Researcher: How does a small helical binder grip a mostly greasy surface interrupted by arginines? The target is a bacterial ubiquinone biosynthesis O-methyltransferase.

Target: MSDTVDNPFFARLWTAMSAREPESLRRLRRENLAGLSGRVLEVGAGTGTNFEFYPDTVTEVVAVEPEHRLAVLAERAASSAPIPVTVETETVEKFLDGGQFDAVVCSLVLCSVDNPEQVVGQLFSVLHPGGELRYLEHIAGAGARARLQRFADATFWPRLLGNCHTHRHTEATIVGAGFQVTGARRDWTFPAWVPLPVAEFAIGVAIKPA

Starting binder, a 64-residue minibinder: SIFTKEDKELMLQYAKLYAAVFPNDPNAVRMGNRAISIAERLIDGDDDEEEEDELIRLFLYMVL

The two are predicted to dock like this:
């Protein structure tokens, strides 16, 4: 599997936006990571915006970010993190042969992978039985918003925004891989009246059965 | 500024498409038109850090 990502515009835009991340999104990250323990795999670390929120019960984070410009910034964030964080530029496949994790974290990444079913299946395989997937992801809306999401995804959104697709049924993909979703809710980083394809998030916990 | 001129041109293209896709939502049209105006000035003139900051925040609204 090739995971080489070279999108300098997206990397610069994401860097600028993550430096200005709203408190509403920061609260979602804090909530999503609360209570984690043990060895954690974070997929799509970006600039490392989650790292400050890991609780001290986490023994280490392995953070994967294949876009090298973002990975450099994630490495800087790792040096300031409250717990040990190692940034890797390779893919989750590196860990299929030897790594096992207590939790996997996906924040705003599953919208951007070419094959979300394959990626989520790989994440299922690297977890211990009873391990957790914590997710914070853009999701498909309904009605008029779904039509707009499909239009944006078919035209300009993925090309300009790092392969991001706004109309994905991410929780269905998670369940289809064998996870049991045990805690899930919806939230908005902006008021619901803001006309955005990506305003609604799913935030949740899914468990690999024992 | 971390953005190249080509980056600002892509941001302008996105803002135009955004405004065109949501023509019946006056808030979306207003946000898109504001982003267009700022992007055009940044392409044509000095890098104004306050206007660039505003453009980035508009993009947060439009993509996040």
């Amino acid at each position: 599997m090739s995971d080489t990502v070279d999108n300098p515009f997206f990397a610069r835009l994401w860097t600028a936006m993550s430096a200005r991340e709203p408190e509403s999104l920061r609260r979602l990250r804090r909530e999503n990571l609360a209570g984690l323990s043990g060895r954690v795999l974070e997929v799509g670390a970006g600039t490392g915006t989650n790292f400050e929120f890991y609780p001290d019960t986490v023994t280490e984070v392995v953070a994967v970010e294949p876009e090298h410009r973002l990975a450099v910034l994630a490495e800087r964030a790792a040096s300031s993190a409250p717990i040990p964080v190692t940034v890797e530029t390779e893919t989750v496949e590196k860990f299929l042969d030897g790594g096992q994790f207590d939790a996997v974290v996906c924040s705003l990444v599953l919208c951007s992978v070419d094959n979300p079913e394959q990626v989520v299946g790989q994440l299922f395989s690297v977890l211990h039985p009873g391990g957790e997937l914590r997710y914070l992801e853009h999701i498909a809306g309904a009605g008029a918003r779904a039509r707009l999401q499909r239009f944006a995804d078919a035209t300009f959104w993925p090309r300009l925004l790092g392969n991001c697709h706004t109309h994905r049924h991410t929780e269905a993909t998670i369940v289809g891989a064998g996870f049991q979703v045990t805690g899930a809710r919806r939230d908005w980083t902006f008021p619901a009246w803001v006309p955005l394809p990506v305003a609604e998030f799913a935030i949740g916990v899914a468990i690999k059965p024992a | 500024s971390i953005f190249t001129k080509e980056d600002k041109e892509l941001m302008l293209q996105y803002a135009k498409l955004y405004a065109a896709v949501f023509p019946n939502d006056p808030n979306a049209v207003r946000m898109g038109n504001r982003a267009i105006s700022i992007a055009e000035r940044l392409i044509d003139g000095d890098d104004d850090e306050e206007e660039e900051d505003e453009l980035i925040r508009l993009f947060l609204y439009m993509v996040l």

Modeller: All structures and binding effects here are computed, with no experimental test. Each mutant is compared with the incumbent, the best design so far.

Researcher: Binder Phe59, in helix 3, rests on target Leu13. Does binding survive leucine in its place?

Modeller: It is predicted to weaken. Leucine only grazes target Leu13 and Met17, probably lacking the ring's reach.

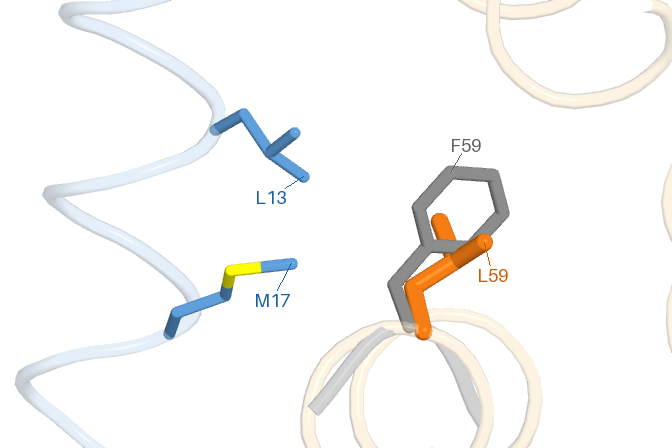
Leucine replacing Phe59 near target Leu13 and Met17, with the old side chain gray, the new orange and target residues blue. Each close-up shows one of several predicted models, with close polar atoms joined by dashes; the text follows the consensus of the predictions, so the two can differ.

Researcher: Is the interaction reinforced by glycine in place of Ile2, a loop residue lying against target Arg12 and Thr15?

Modeller: No, likely badly undermined, with no reliable pose predicted. Losing the side chain and loosening the backbone may both matter.

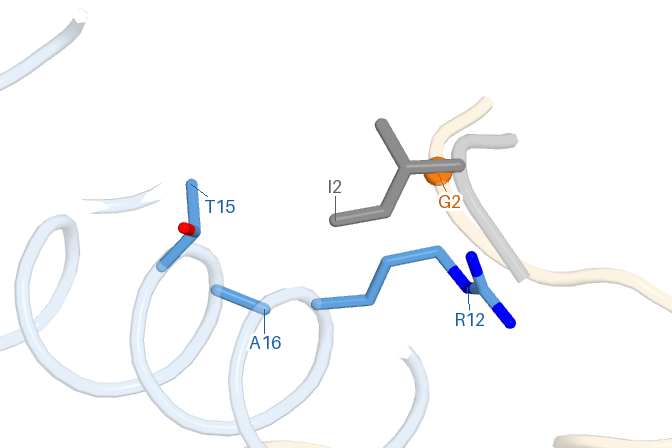
Glycine replacing Ile2, overlaid on the earlier pose beside target Arg12, Thr15 and Ala16.

Researcher: Loop residue Phe22 contacts target Leu148, while Met62 in helix 3 skims Trp157, Leu196 and Pro197. Do valine and alanine, respectively, make a weaker binder?

Modeller: Just an equivalent one, by prediction. Both barely reach the target, suggesting neither original is essential, and binder Val63 gains a backbone hydrogen bond to target His138. The incumbent stays.

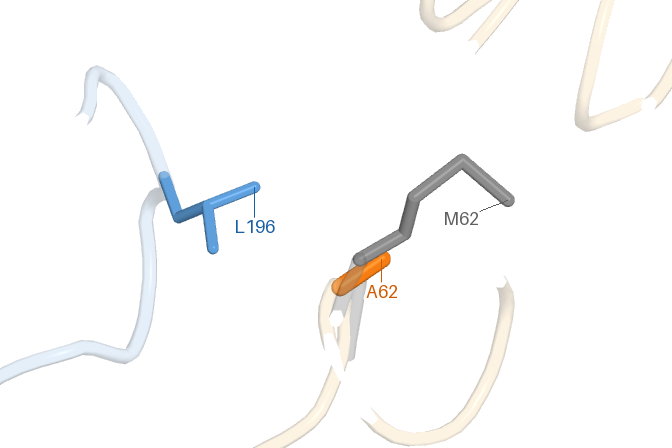
Alanine replacing Met62 near target Leu196.

Researcher: What's the effect of lysine in place of Leu10, which meets target Phe9 from helix 1, with glutamate in place of Asp53, which pairs with target Arg20 from helix 3?

Modeller: Predicted neutral, so neither is kept. Lysine still lies against Phe9, presumably through its carbon chain, and glutamate preserves the salt bridge.

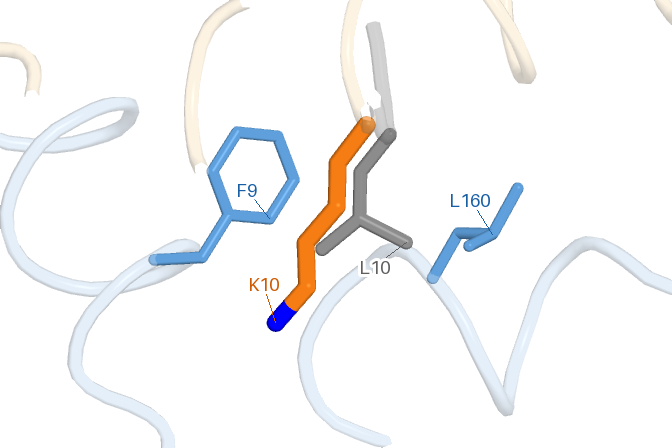
Lysine replacing Leu10 near target Phe9 and Leu160.

Researcher: Loop residue Asp25 touches target Pro195, and Ile56 in helix 3 covers Ala16, Met17 and Arg20. Does binding survive proline at 25 and alanine at 56?

Modeller: Yes, intact in the prediction, leaving the incumbent in place. Alanine loses Met17 while proline adds target Trp193, possibly compensating. Binder Ile2 also loses its contacts, so those alone don't explain the glycine result.

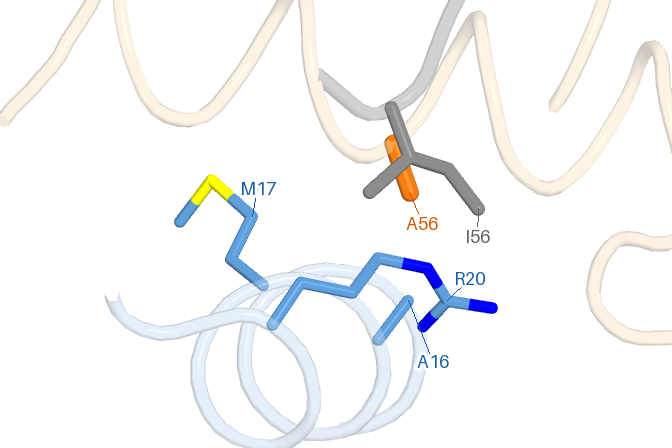
Alanine replacing Ile56 near target Ala16, Met17 and Arg20.

Researcher: Loop residue Phe3 sits against target Arg12, Leu13 and Ala16. Do leucines in place of it and Phe59, Leu13's other partner, reinforce the interaction?

Modeller: No, it is likely severely undermined, and no dependable pose emerges. The swap at 59 alone costs less, suggesting Phe3's ring matters too.

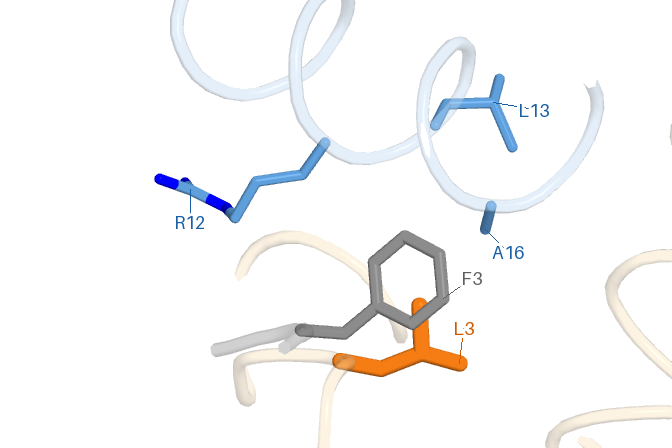
Leucine replacing Phe3, overlaid on the earlier pose beside target Arg12, Leu13 and Ala16.

Researcher: Asp7 in helix 1 touches target Phe9 and pairs with Arg12; Leu60 in helix 3 contacts Met17 and Arg20. Do serine at 7 and proline at 60 make a weaker binder?

Modeller: Yes, a weaker one is predicted. The salt bridge disappears, the pose shifts, and binder Phe3 leaves Arg12 and Leu13. Lost charge or proline straining the helix could be responsible.

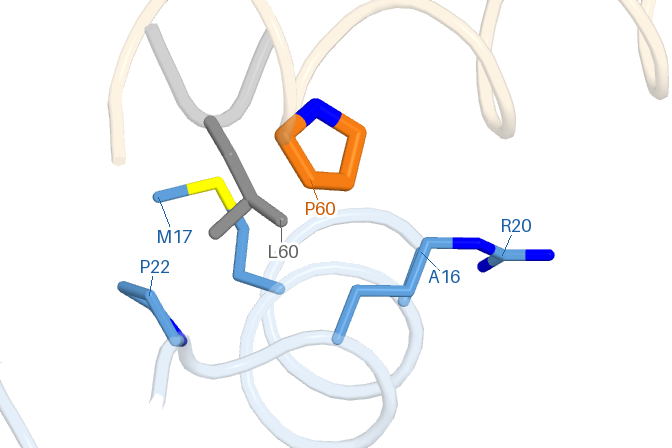
Proline replacing Leu60 near target Ala16, Met17, Arg20 and Pro22.

Researcher: What's the effect of glutamate in place of Tyr14, in helix 1 against target Phe156, Trp157 and Leu160?

Modeller: Neutral in the model, and not adopted. That packing vanishes, but a new salt bridge to target Arg159 plausibly offsets it.

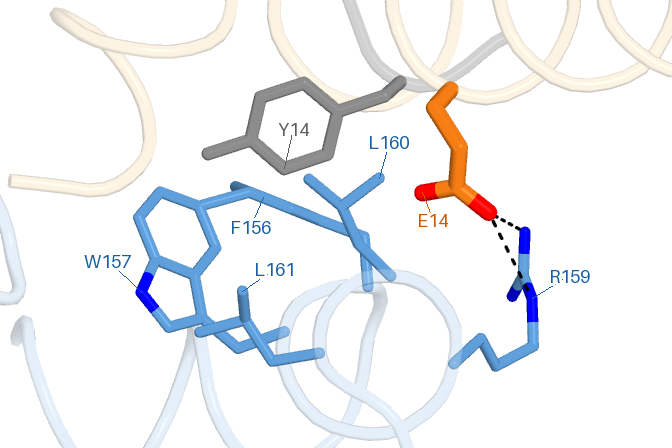
Glutamate replacing Tyr14 near target Phe156, Trp157, Arg159 and Leu160.

Researcher: Ala28 in helix 2 brushes target Pro195. Does binding survive glutamine there?

Modeller: Yes, predicted intact. Glutamine finds no lasting contact, so this position seems peripheral. The starting design remains the incumbent.

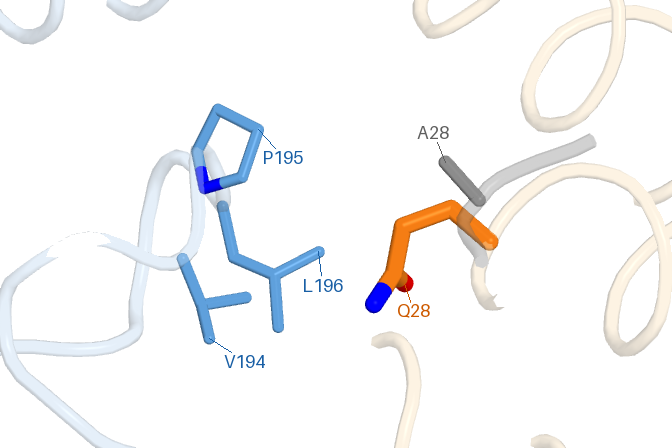
Glutamine replacing Ala28 near target Val194, Pro195 and Leu196.

Researcher: Is the interaction reinforced by serine in place of Leu17, which leans on target Phe156 from helix 1?

Modeller: Yes, likely reinforced, and this mutant becomes the incumbent. Serine still touches Phe156. A smaller residue may fit more easily, but the contacts don't explain the gain.

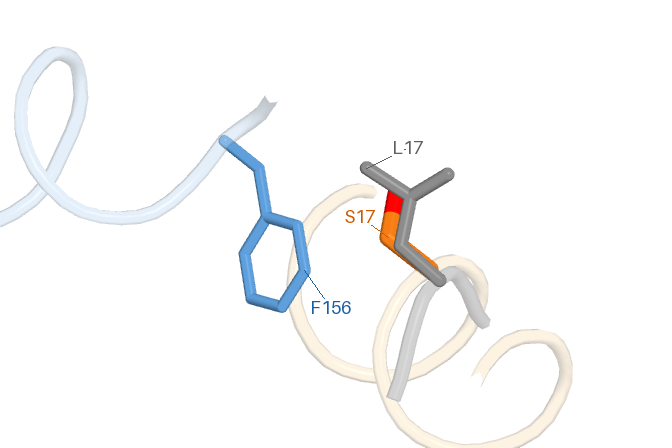
Serine replacing Leu17 beside target Phe156.

Researcher: Take phenylalanine in place of Tyr14, on the Phe156 patch, and threonine in place of Asp25, by target Pro195. Is that a weaker binder?

Modeller: Stronger, the model says, and both carry forward. Phenylalanine keeps tyrosine's partners and adds target Leu161, threonine keeps Pro195, and binder Gln13 gains a hydrogen bond to target Arg159. Shedding a hydroxyl and a charge may suit these greasy surfaces, though the credit can't be divided.

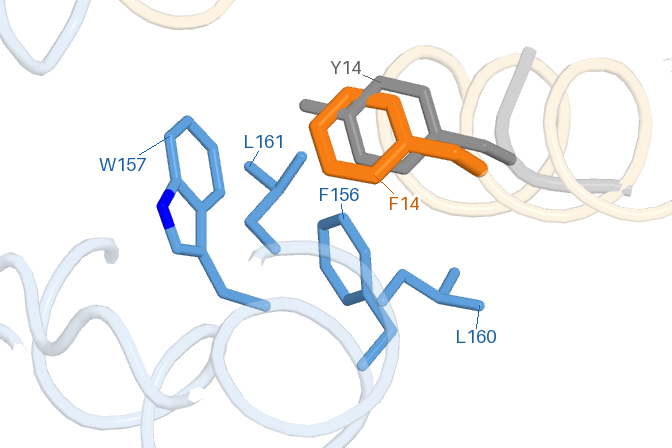
Phenylalanine replacing Tyr14 among target Phe156, Trp157, Leu160 and Leu161.

Researcher: What's the effect of restoring tyrosine in place of Phe14, on that same patch, with alanine in place of Leu60, against target Met17 and Arg20?

Modeller: Negative, as computed. Tyrosine keeps the same partners, while alanine loses Arg20. Either the hydroxyl or the shortened side chain could be costly.

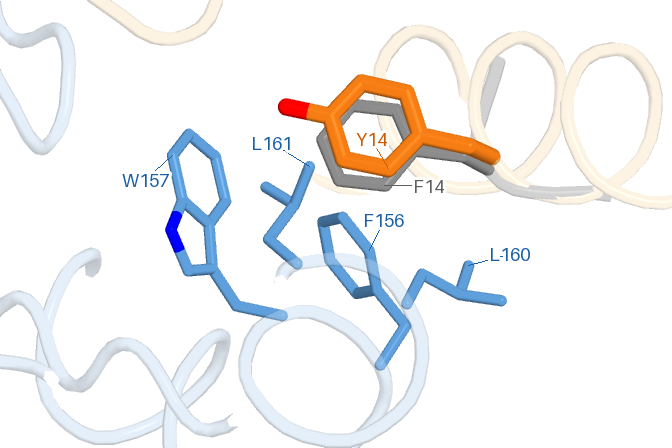
Tyrosine replacing Phe14 among target Phe156, Trp157, Leu160 and Leu161.

Researcher: Does binding survive tryptophan in place of Gln13, helix 1's hydrogen-bond partner for target Arg159?

Modeller: It weakens in the prediction. Tryptophan settles against target Phe156 and Leu160, which apparently doesn't repay the lost hydrogen bond.

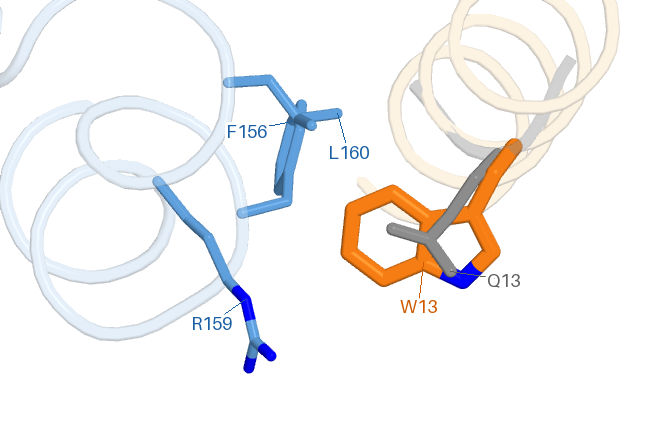
Tryptophan replacing Gln13 near target Phe156, Arg159 and Leu160.

Researcher: In helix 3, Leu60 contacts target Met17 and Arg20, and Tyr61 contacts Phe190. Do asparagine at 60 and leucine at 61 reinforce the interaction?

Modeller: Yes, likely reinforced, giving a new incumbent. Asparagine hydrogen-bonds to the backbone of Met17 and Arg20 and touches target Pro22, while leucine hardly reaches Phe190. Binder Arg57 also stops crowding the like-charged Arg20. The amide's bonds, which leucine, alanine and proline side chains cannot make, are a plausible cause, though neither swap is isolated.

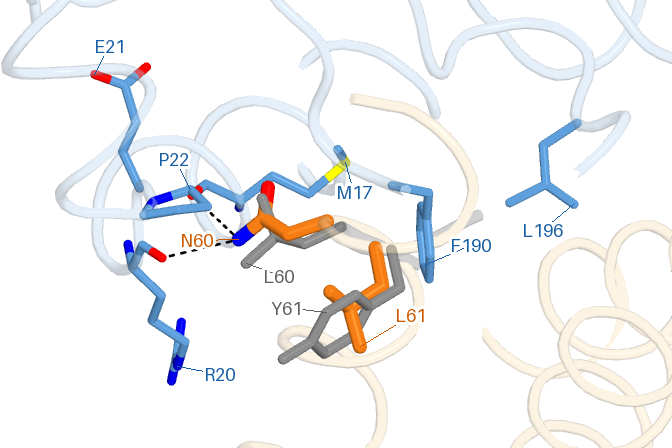
Asparagine and leucine replacing Leu60 and Tyr61 near target Met17, Arg20, Pro22 and Phe190.

Researcher: Asp7 pairs with target Arg12, and Val21 in helix 1 touches Phe151 and Phe156. Do glutamate at 7 and proline at 21 make a weaker binder?

Modeller: Yes, predicted weaker. Glutamate keeps the salt bridge, but proline loses Phe156, and the hydrogen bonds to target Arg159 and His138 disappear. Proline disturbing the helix is my suspicion.

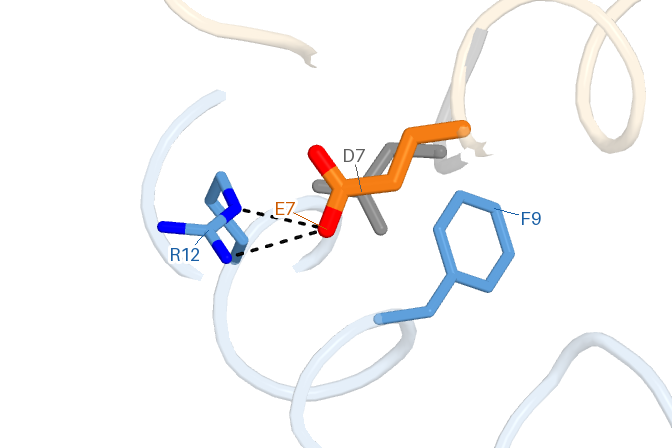
Glutamate replacing Asp7 near target Phe9 and Arg12.

Researcher: What's the effect of methionine in place of Phe14, on the Phe156 patch, with phenylalanine in place of terminal Leu64, against target Trp14, Met17 and Leu25?

Modeller: Negative in the model. Methionine loses Phe156 and Trp157, though it reaches target Leu13. Phenylalanine trades Met17 for target Leu108 and a backbone hydrogen bond to Thr189, while the His138 bond goes. Lost aromatic packing or extra terminal bulk could explain it.

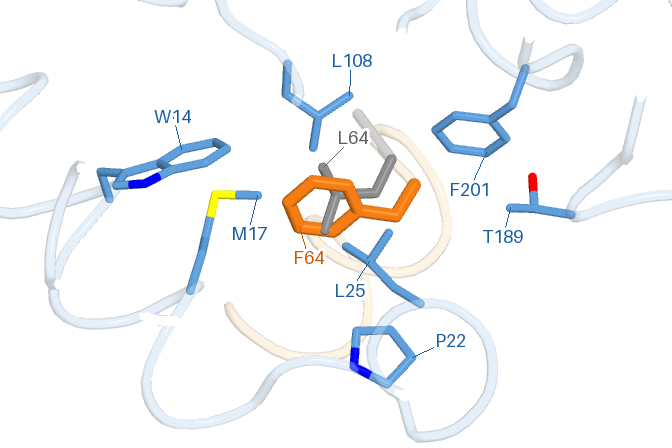
Phenylalanine replacing Leu64 near target Trp14, Met17, Leu25, Leu108 and Thr189.

Researcher: Which design is best overall?

Modeller: The one carrying Phe14, Ser17, Thr25, Asn60 and Leu61. It is predicted to bind far better than the start, with a confidently modelled interface.

Final binder: SIFTKEDKELMLQFAKSYAAVFPNTPNAVRMGNRAISIAERLIDGDDDEEEEDELIRLFNLMVL

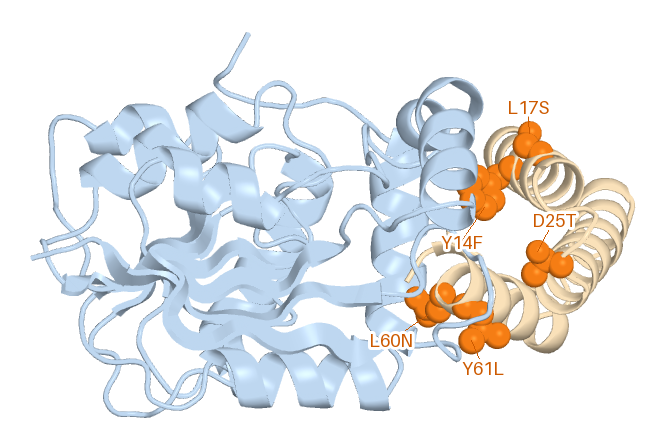
The final complex, with the target pale blue, the binder pale orange and changed side chains as orange spheres.

Researcher: So what does this target want?

Modeller: The predictions favor binder Ile2, Phe3 and Phe59 covering the target helix around Arg12 and Leu13, with acids at 7 and 53 facing Arg12 and Arg20. On the Phe156 patch they favor phenylalanine at 14, small serine at 17 and valine at 21, with glutamine at 13 bonding to Arg159. Near Met17 they favor asparagine at 60 for the target backbone and leucine at 64. Binder positions 10, 22, 28 and 62 appear tolerant.

They argue against glycine at 2, shrinking the rings at 3 and 59, and trading the hydrogen bond at 13 for bulk. Helical prolines at 21 and 60 also look risky, though each appears only alongside another swap.